The target was a histidine-containing phosphotransfer protein from Saliceae, possibly just one domain of it.

Target sequence: MDFGVAEEVEWKHLTGARWGLLNNLHHCFIASEQGIVNAQFCHIQTLKTEEEPDHVVRLINTYSIDVESILFELGSYIDLPDVDFSKLAALAQQVEERSSLMGAEHMRLACADLIQACRQMDKRNLSLSFNWIKNEFAHIRTKLEVIVQMERKIMRLESKHKK

The starting design was a minibinder of 88 residues: MSLADRAIDIIDRYADEPPSPDDLFEAIDELIDILAEFVRRAVRSGEFNPKRIRRLVGALIEMRTEVDRNGDGRDLFADVRSEFEELR

Modelled complex:
């Protein structure tokens, strides 16, 4: 069976920004029921406009890129023999703030856990908390990628139909 | 008029006469716009019920898919209408 051909035919019949919004809301509400994201994440899906059709994609890509960079830096400091709890807490706070604005609730909670471990100077829990953050980021990245791919597909189809 | 009432009025527009497929797509697009406003207001009010809204999203997906596939999805209006009534 050729899934690529069947998918292309379906998209020709189900084009438009509103179809994309509906599908992305479906995915975000499922993730919200699981607690992975909260209502803010779903709200963001409604912010796309005709004047700025890539608005949601830009917000998601900025979040993913920034968080990936910060987590990479955090990982380099957590492995040092002399752990700088203040630096680690500051990096985790940056991820926490971005996650709160995006509605990435499990990420926010994981960051809060690492910040607490830093405040308590608890080296044992530091590694566990950082592993939790990495796992949550991998999880939400999968959800975010589904949304980005749907939005990019819609933008390509809308470009073809305007011709 | 409430958002739910507006959605129900859109659906009831076609209770007595068959719409064209284009009219159905336009009605569904209007209902999706109302859904987006429901989401925005629920976030502002803090009264966000993801299970209930997800059922409405699913009903709209099913209806739009049916209209696209067969040119008619009016049988699914009752399901969508019921979900909007529960959001009143």
């Amino acid at each position: 069976m050729d899934f690529g051909v069947a998918e292309e035919v379906e998209w020709k019949h189900l084009t438009g920004a509103r179809w994309g919004l509906l599908n992305n809301l479906h995915h975000c509400f499922i993730a919200s029921e699981q607690g992975i994201v909260n209502a803010q994440f779903c709200h963001i899906q409604t912010l796309k406009t005709e004047e700025e059709p890539d608005h949601v994609v830009r917000l998601i890509n900025t979040y993913s890129i920034d968080v990936e960079s910060i987590l990479f830096e955090l990982g380099s400091y957590i492995d040092l023999p002399d752990v700088d709890f203040s630096k680690l807490a500051a990096l985790a706070q940056q991820v926490e703030e971005r996650s709160s604005l995006m509605g990435a609730e499990h990420m926010r909670l994981a960051c809060a856990d690492l910040i607490q471990a830093c405040r308590q100077m608890d080296k044992r829990n530091l590694s566990l908390s950082f592993n939790w953050i990495k796992n949550e980021f991998a999880h939400i990245r999968t959800k975010l990628e589904v949304i980005v791919q749907m939005e990019r597909k819609i933008m390509r189809l809308e470009s073809k139909h305007k011709k | 008029m409430s958002l739910a009432d507006r959605a129900i009025d859109i659906i009831d527009r076609y209770a007595d006469e068959p719409p064209s497929p284009d009219d159905l797509f336009e009605a569904i697009d209007e209902l999706i716009d109302i859904l987006a406003e429901f989401v925005r207001r629920a976030v502002r009010s803090g009264e966000f019920n993801p299970k209930r809204i997800r059922r409405l999203v699913g009903a709209l997906i099913e209806m739009r898919t049916e209209v696209d596939r067969n040119g008619d999805g009016r049988d699914l209006f009752a399901d969508v209408r019921s979900e909007f009534e529960e959001l009143r």

The site was a helical surface, with hydrophobic W19, L22, L25 and F29 among polar T15, R18, H26, E33 and T46. The binder faced it with its second and third helices. Every structure and outcome here was predicted by a model, and real binding may differ.

Each step began from the incumbent, the best design so far. Substitutions were always in the binder, and the residues I name as their contacts belong to the target.

We begin with A36->P, in the second helix, where alanine rested on target T46. It was worth a look, because it improved predicted binding and gave a new incumbent. Proline still touched T46, while some packing on F29 and L14 disappeared elsewhere, so the contacts did not explain the gain.

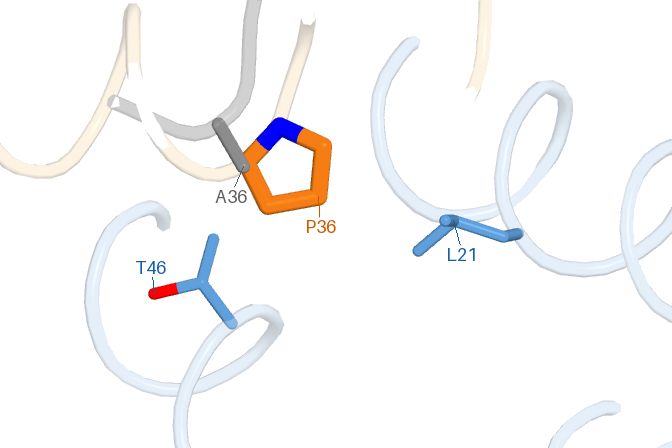
A36->P near target L21 and T46, with the old side chain gray, the new one orange and target residues blue. These views use one predicted model apiece and draw its polar contacts as dashes; the discussion ignores those that don't recur across predictions.

Step two paired V57->S and T65->R in the third helix. Valine had lain against target L22 and H26, and threonine had grazed W19. My guess, from the model, was that the pair strengthened binding greatly, and both were carried forward. Serine hydrogen-bonded to H26 and touched F29, while arginine still only grazed W19. A small hydroxyl plausibly suited the histidine, though neither substitution was tested alone.

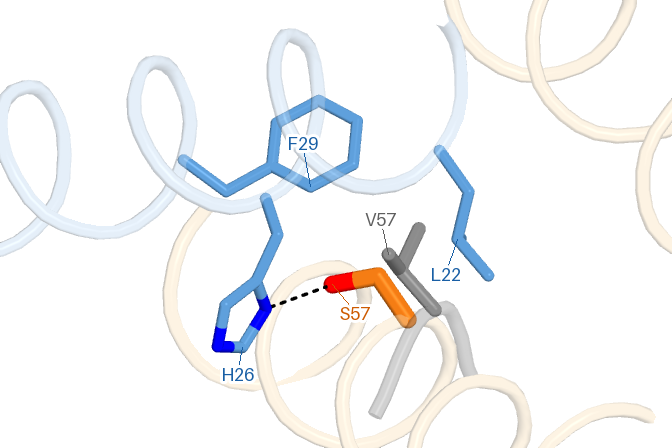
V57->S with target L22, H26 and F29.

Next came F25->Y, whose phenylalanine lay on target W11. With it, the modelled binder held the target about as firmly, so the incumbent stayed. Tyrosine touched T15 instead. Binder R64 gained a hydrogen bond to the T15 backbone, but binder D29 lost its salt bridge to R18, perhaps an even trade.

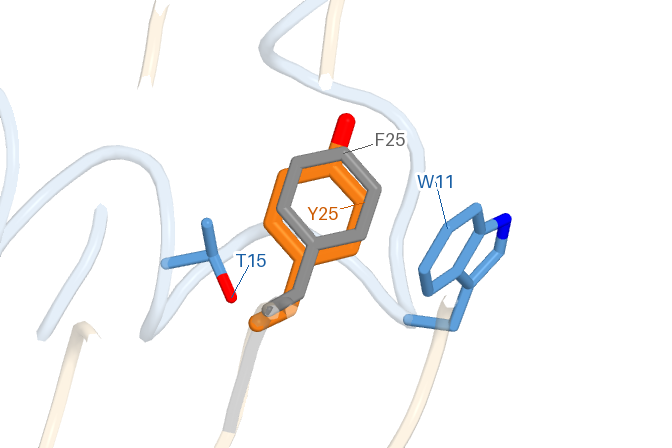
F25->Y with target W11 and T15.

Step four was I32->V, at a contact with target L22. If this was introduced, binding was expected to stay about the same, and the incumbent remained. Valine touched R18, L21 and L22, while binder D29 lost its salt bridge. A smaller hydrophobic side chain apparently sufficed.

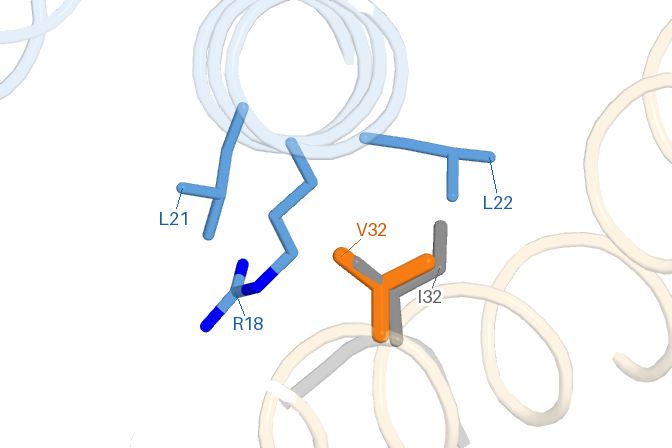
I32->V with target R18, L21 and L22.

Step five combined F25->Y, at the contact with target W11, and I61->D, whose isoleucine spanned W19, L22 and H26. The pair impaired predicted binding and was dropped. Tyrosine touched T15 and W19, while aspartate kept only H26. Since the tyrosine alone had been neutral, the likely cost was trading hydrophobic packing for a charge.

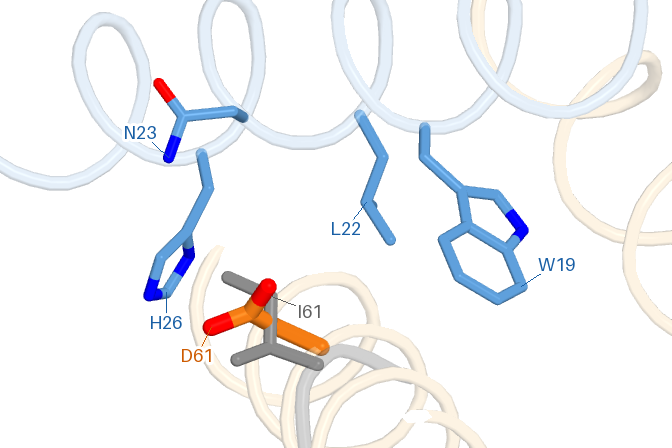
I61->D with target W19, L22, N23 and H26.

Then came I32->R and L60->K, replacing two residues that both leaned on target L22. My reading of the prediction was that they weakened binding severely, and neither was kept. The model could not place the binder reliably, so I have no new contacts to report. Two long, charged side chains probably suited that leucine patch poorly.

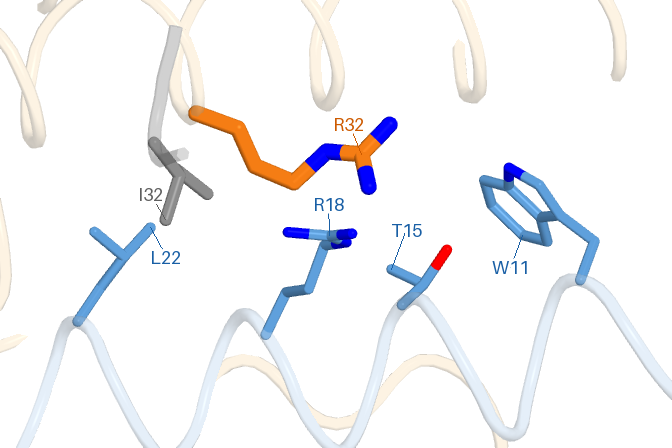
I32->R with target W11, T15, R18 and L22.

Step seven brought together F25->Y, I32->V, R44->P and R54->H. The first two positions touched target W11 and L22, and binder R44 had no lasting contact. Binder R54 lay along H26, F29 and I30 and formed a salt bridge with E33. With these four, the modelled binder held the target more firmly and became the incumbent.

Tyrosine stayed on W11, valine covered L21 and L22, and proline brushed H43. Histidine touched I30 and hydrogen-bonded to E33. Binder D29 lost its salt bridge, but binder R64 now hydrogen-bonded to both the backbone and side chain of T15. Those bonds may have helped, though no single substitution could take the credit.

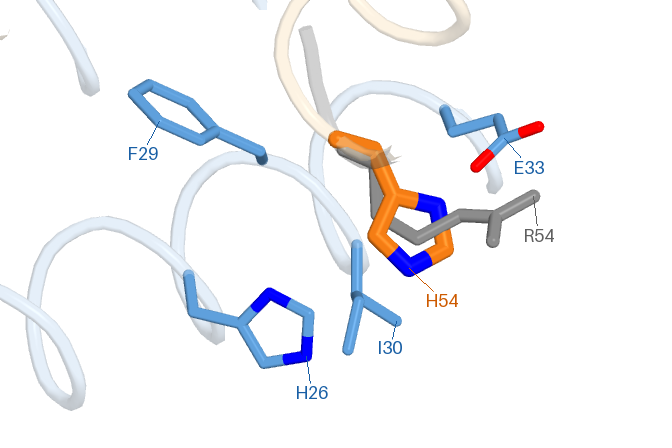
R54->H with target H26, F29, I30 and E33.

Step eight tried D29->P, P36->A, I53->F and L60->I. The aspartate had hydrogen-bonded to target T15 and touched R18; the others met L25 and T46, F29, and L22, respectively. If all four went in, predicted binding barely moved, so the incumbent stood. The new proline touched L14, T15 and R18, alanine kept only T46, and the other two kept their partners. New contacts from binder Y25 and I28 to T15 may have offset the hydrogen bonds lost by binder residues 29 and 64.

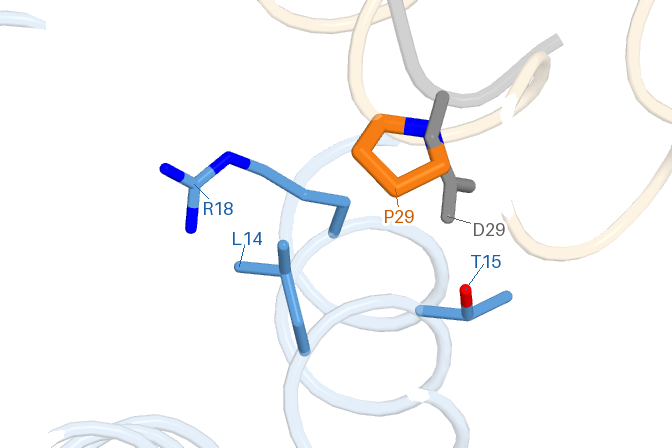
D29->P with target L14, T15 and R18.

Step nine made D22->S, D33->E, L35->I and I53->L. Binder D22 had grazed target W11, D33 had a salt bridge to R18, L35 had skimmed L22 and L25, and I53 had touched F29. The set was instructive because it left predicted binding about level, and it was not adopted. Serine made no stable contact, glutamate preserved the bridge, isoleucine reached L22 and F29, and leucine stayed on F29. The main contacts kept their chemistry, which probably explained the tie.

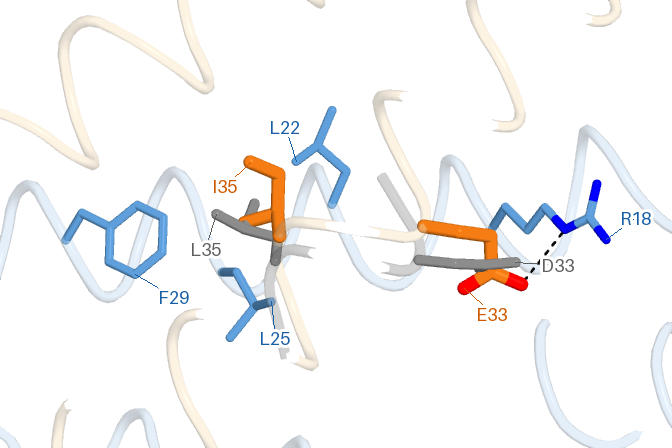
L35->I and D33->E with target R18, L22, L25 and F29.

Step ten combined D22->A, K51->R, I53->L and H54->R. The old residues had, in order, brushed target W11, touched E33, touched F29, and met I30 while hydrogen-bonding to E33. My guess from the model was that binding was essentially unchanged, and the incumbent stayed. Alanine lost touch, positions 51 and 53 kept their partners, and binder R54 regained its salt bridge and wider packing. Target E33 seemed to accept either histidine or arginine.

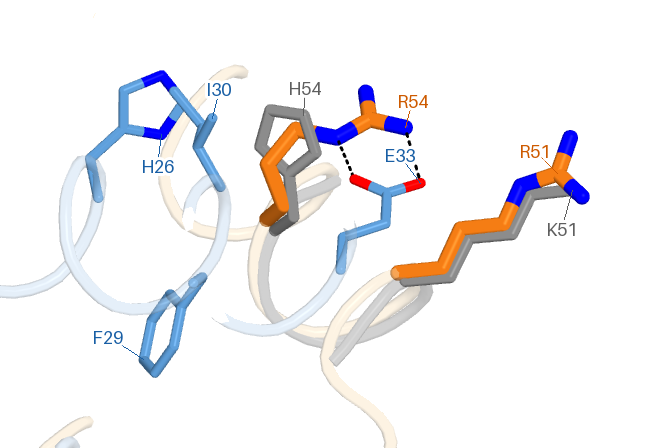
H54->R and K51->R with target H26, F29, I30 and E33.

Next were D33->G, R40->M, P50->I and L60->W. Aspartate had paired with target R18, arginine had hydrogen-bonded to the T46 backbone, proline had touched S32 and E33, and leucine had touched L22. With these, the modelled binder held on far less firmly and was discarded. Isoleucine met F29 and S32, and tryptophan met W19 and L22, but glycine lost contact and methionine only skimmed H43 and T46. Losing two polar anchors probably outweighed any added packing.

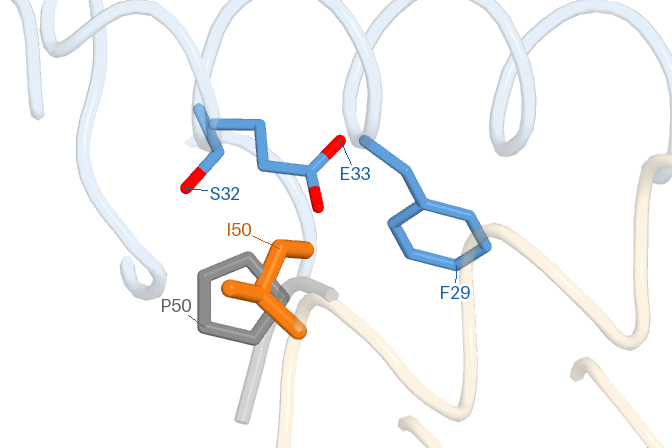
P50->I with target F29, S32 and E33.

Step twelve made D29->V, V32->Q, R40->Q and I61->L. Binder D29 and R40 had hydrogen-bonded to target T15 and T46, V32 had covered L21 and L22, and I61 had spanned W19, L22 and H26. If these were introduced, binding was expected to weaken sharply, so none was kept. Leucine retained all its partners, but both hydrogen bonds vanished and glutamine 32 touched only L22. Those losses, with a polar group beside the leucines, were plausible causes.

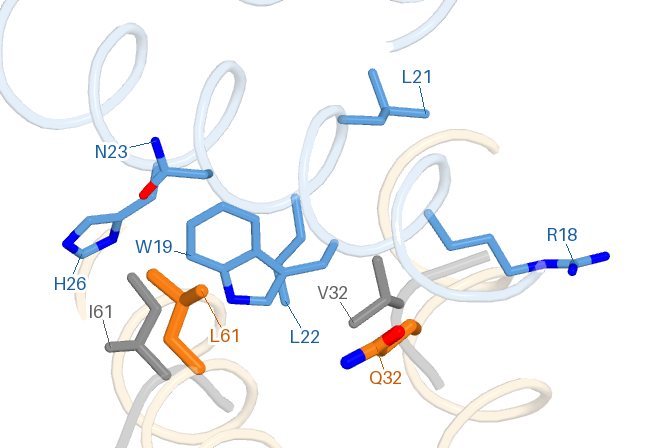
I61->L and V32->Q with target R18, W19, L21, L22, N23 and H26.

Step thirteen tried Y25->L, K51->R, H54->E and I61->A. Tyrosine had touched target W11, lysine E33, histidine I30 and E33, and isoleucine W19, L22 and H26. This set deserved a look because it badly impaired predicted binding, leaving the incumbent in place. The binder shifted: leucine lost contact, arginine only grazed E33, and alanine kept just W19. Glutamate hydrogen-bonded to H26 and touched F29. I suspect repulsion from target E33 and thinner hydrophobic packing both contributed.

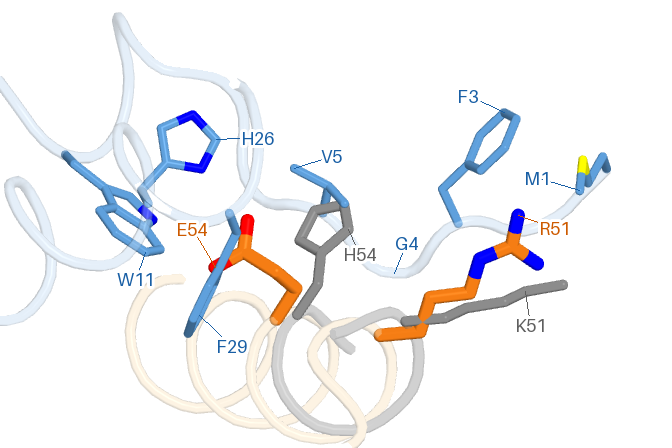
H54->E and K51->R, with the old binder laid onto the new pose, and target residues including W11, H26 and F29.

Then came R40->V alone, where arginine had packed against target T46 and hydrogen-bonded to its backbone. My reading of the model was that it weakened binding, so arginine stayed. Valine merely brushed H43 and T46. Its side chain cannot donate that hydrogen bond, which was the likely cost; methionine and glutamine had also failed to make it.

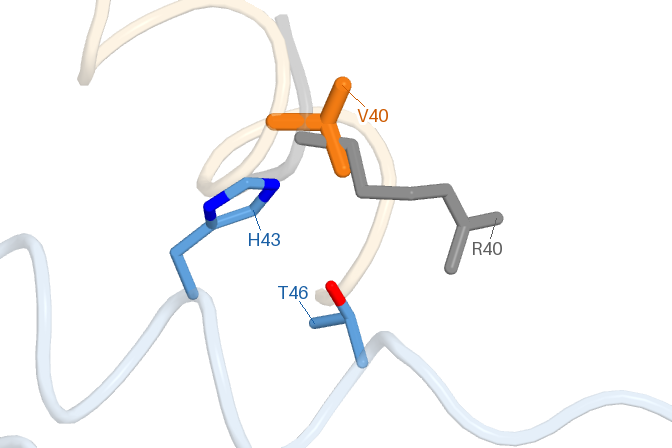
R40->V with target H43 and T46.

Step fifteen paired H54->Y and R65->Y. Histidine had touched target I30 and hydrogen-bonded to E33, while arginine had grazed W19. With both, the modelled binder held the target less firmly and was set aside. Tyrosine 54 touched H26 and I30 but made no bond to E33, tyrosine 65 had no stable contact, and binder R64 lost its bond to the T15 backbone. Either lost bond could have mattered.

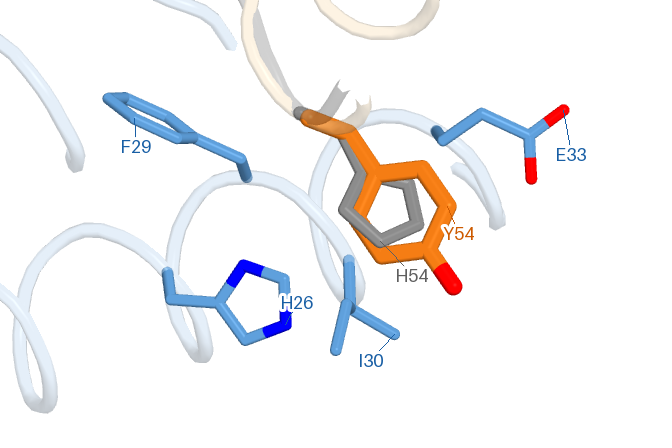
H54->Y with target H26, F29, I30 and E33.

The best design was therefore the one from step seven, carrying F25->Y, I32->V, A36->P, R44->P, R54->H, V57->S and T65->R. It had a confidently modelled interface and far better predicted binding than the start.

Final sequence: MSLADRAIDIIDRYADEPPSPDDLYEAIDELVDILPEFVRRAVPSGEFNPKRIHRLSGALIEMRREVDRNGDGRDLFADVRSEFEELR

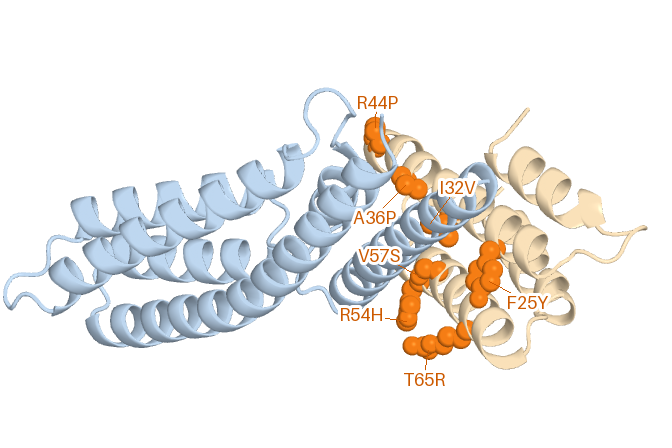
The whole final complex, with the target pale blue, the binder pale orange and side chains that differ from the start as orange spheres.

So what did this target want? The predictions favored a hydrophobic center: valine or isoleucine at binder position 32, leucine or isoleucine at 60, and isoleucine at 61, together covering target L22 and its neighbors. Binder V39, F48 and a hydrophobic residue at 53 covered target F29.

Around that center, they favored matched polar partners: binder S57 for target H26, R40 for the T46 backbone, an acid at 33 for R18, and histidine or arginine at 54 for E33. Binder R64 bonded to T15, though other contacts seemed able to stand in for it. They disfavored charges at binder positions 32, 60 and 61, an acid at 54, and loss of the arginine at 40. Of those warnings, only the last rested on a substitution tested alone.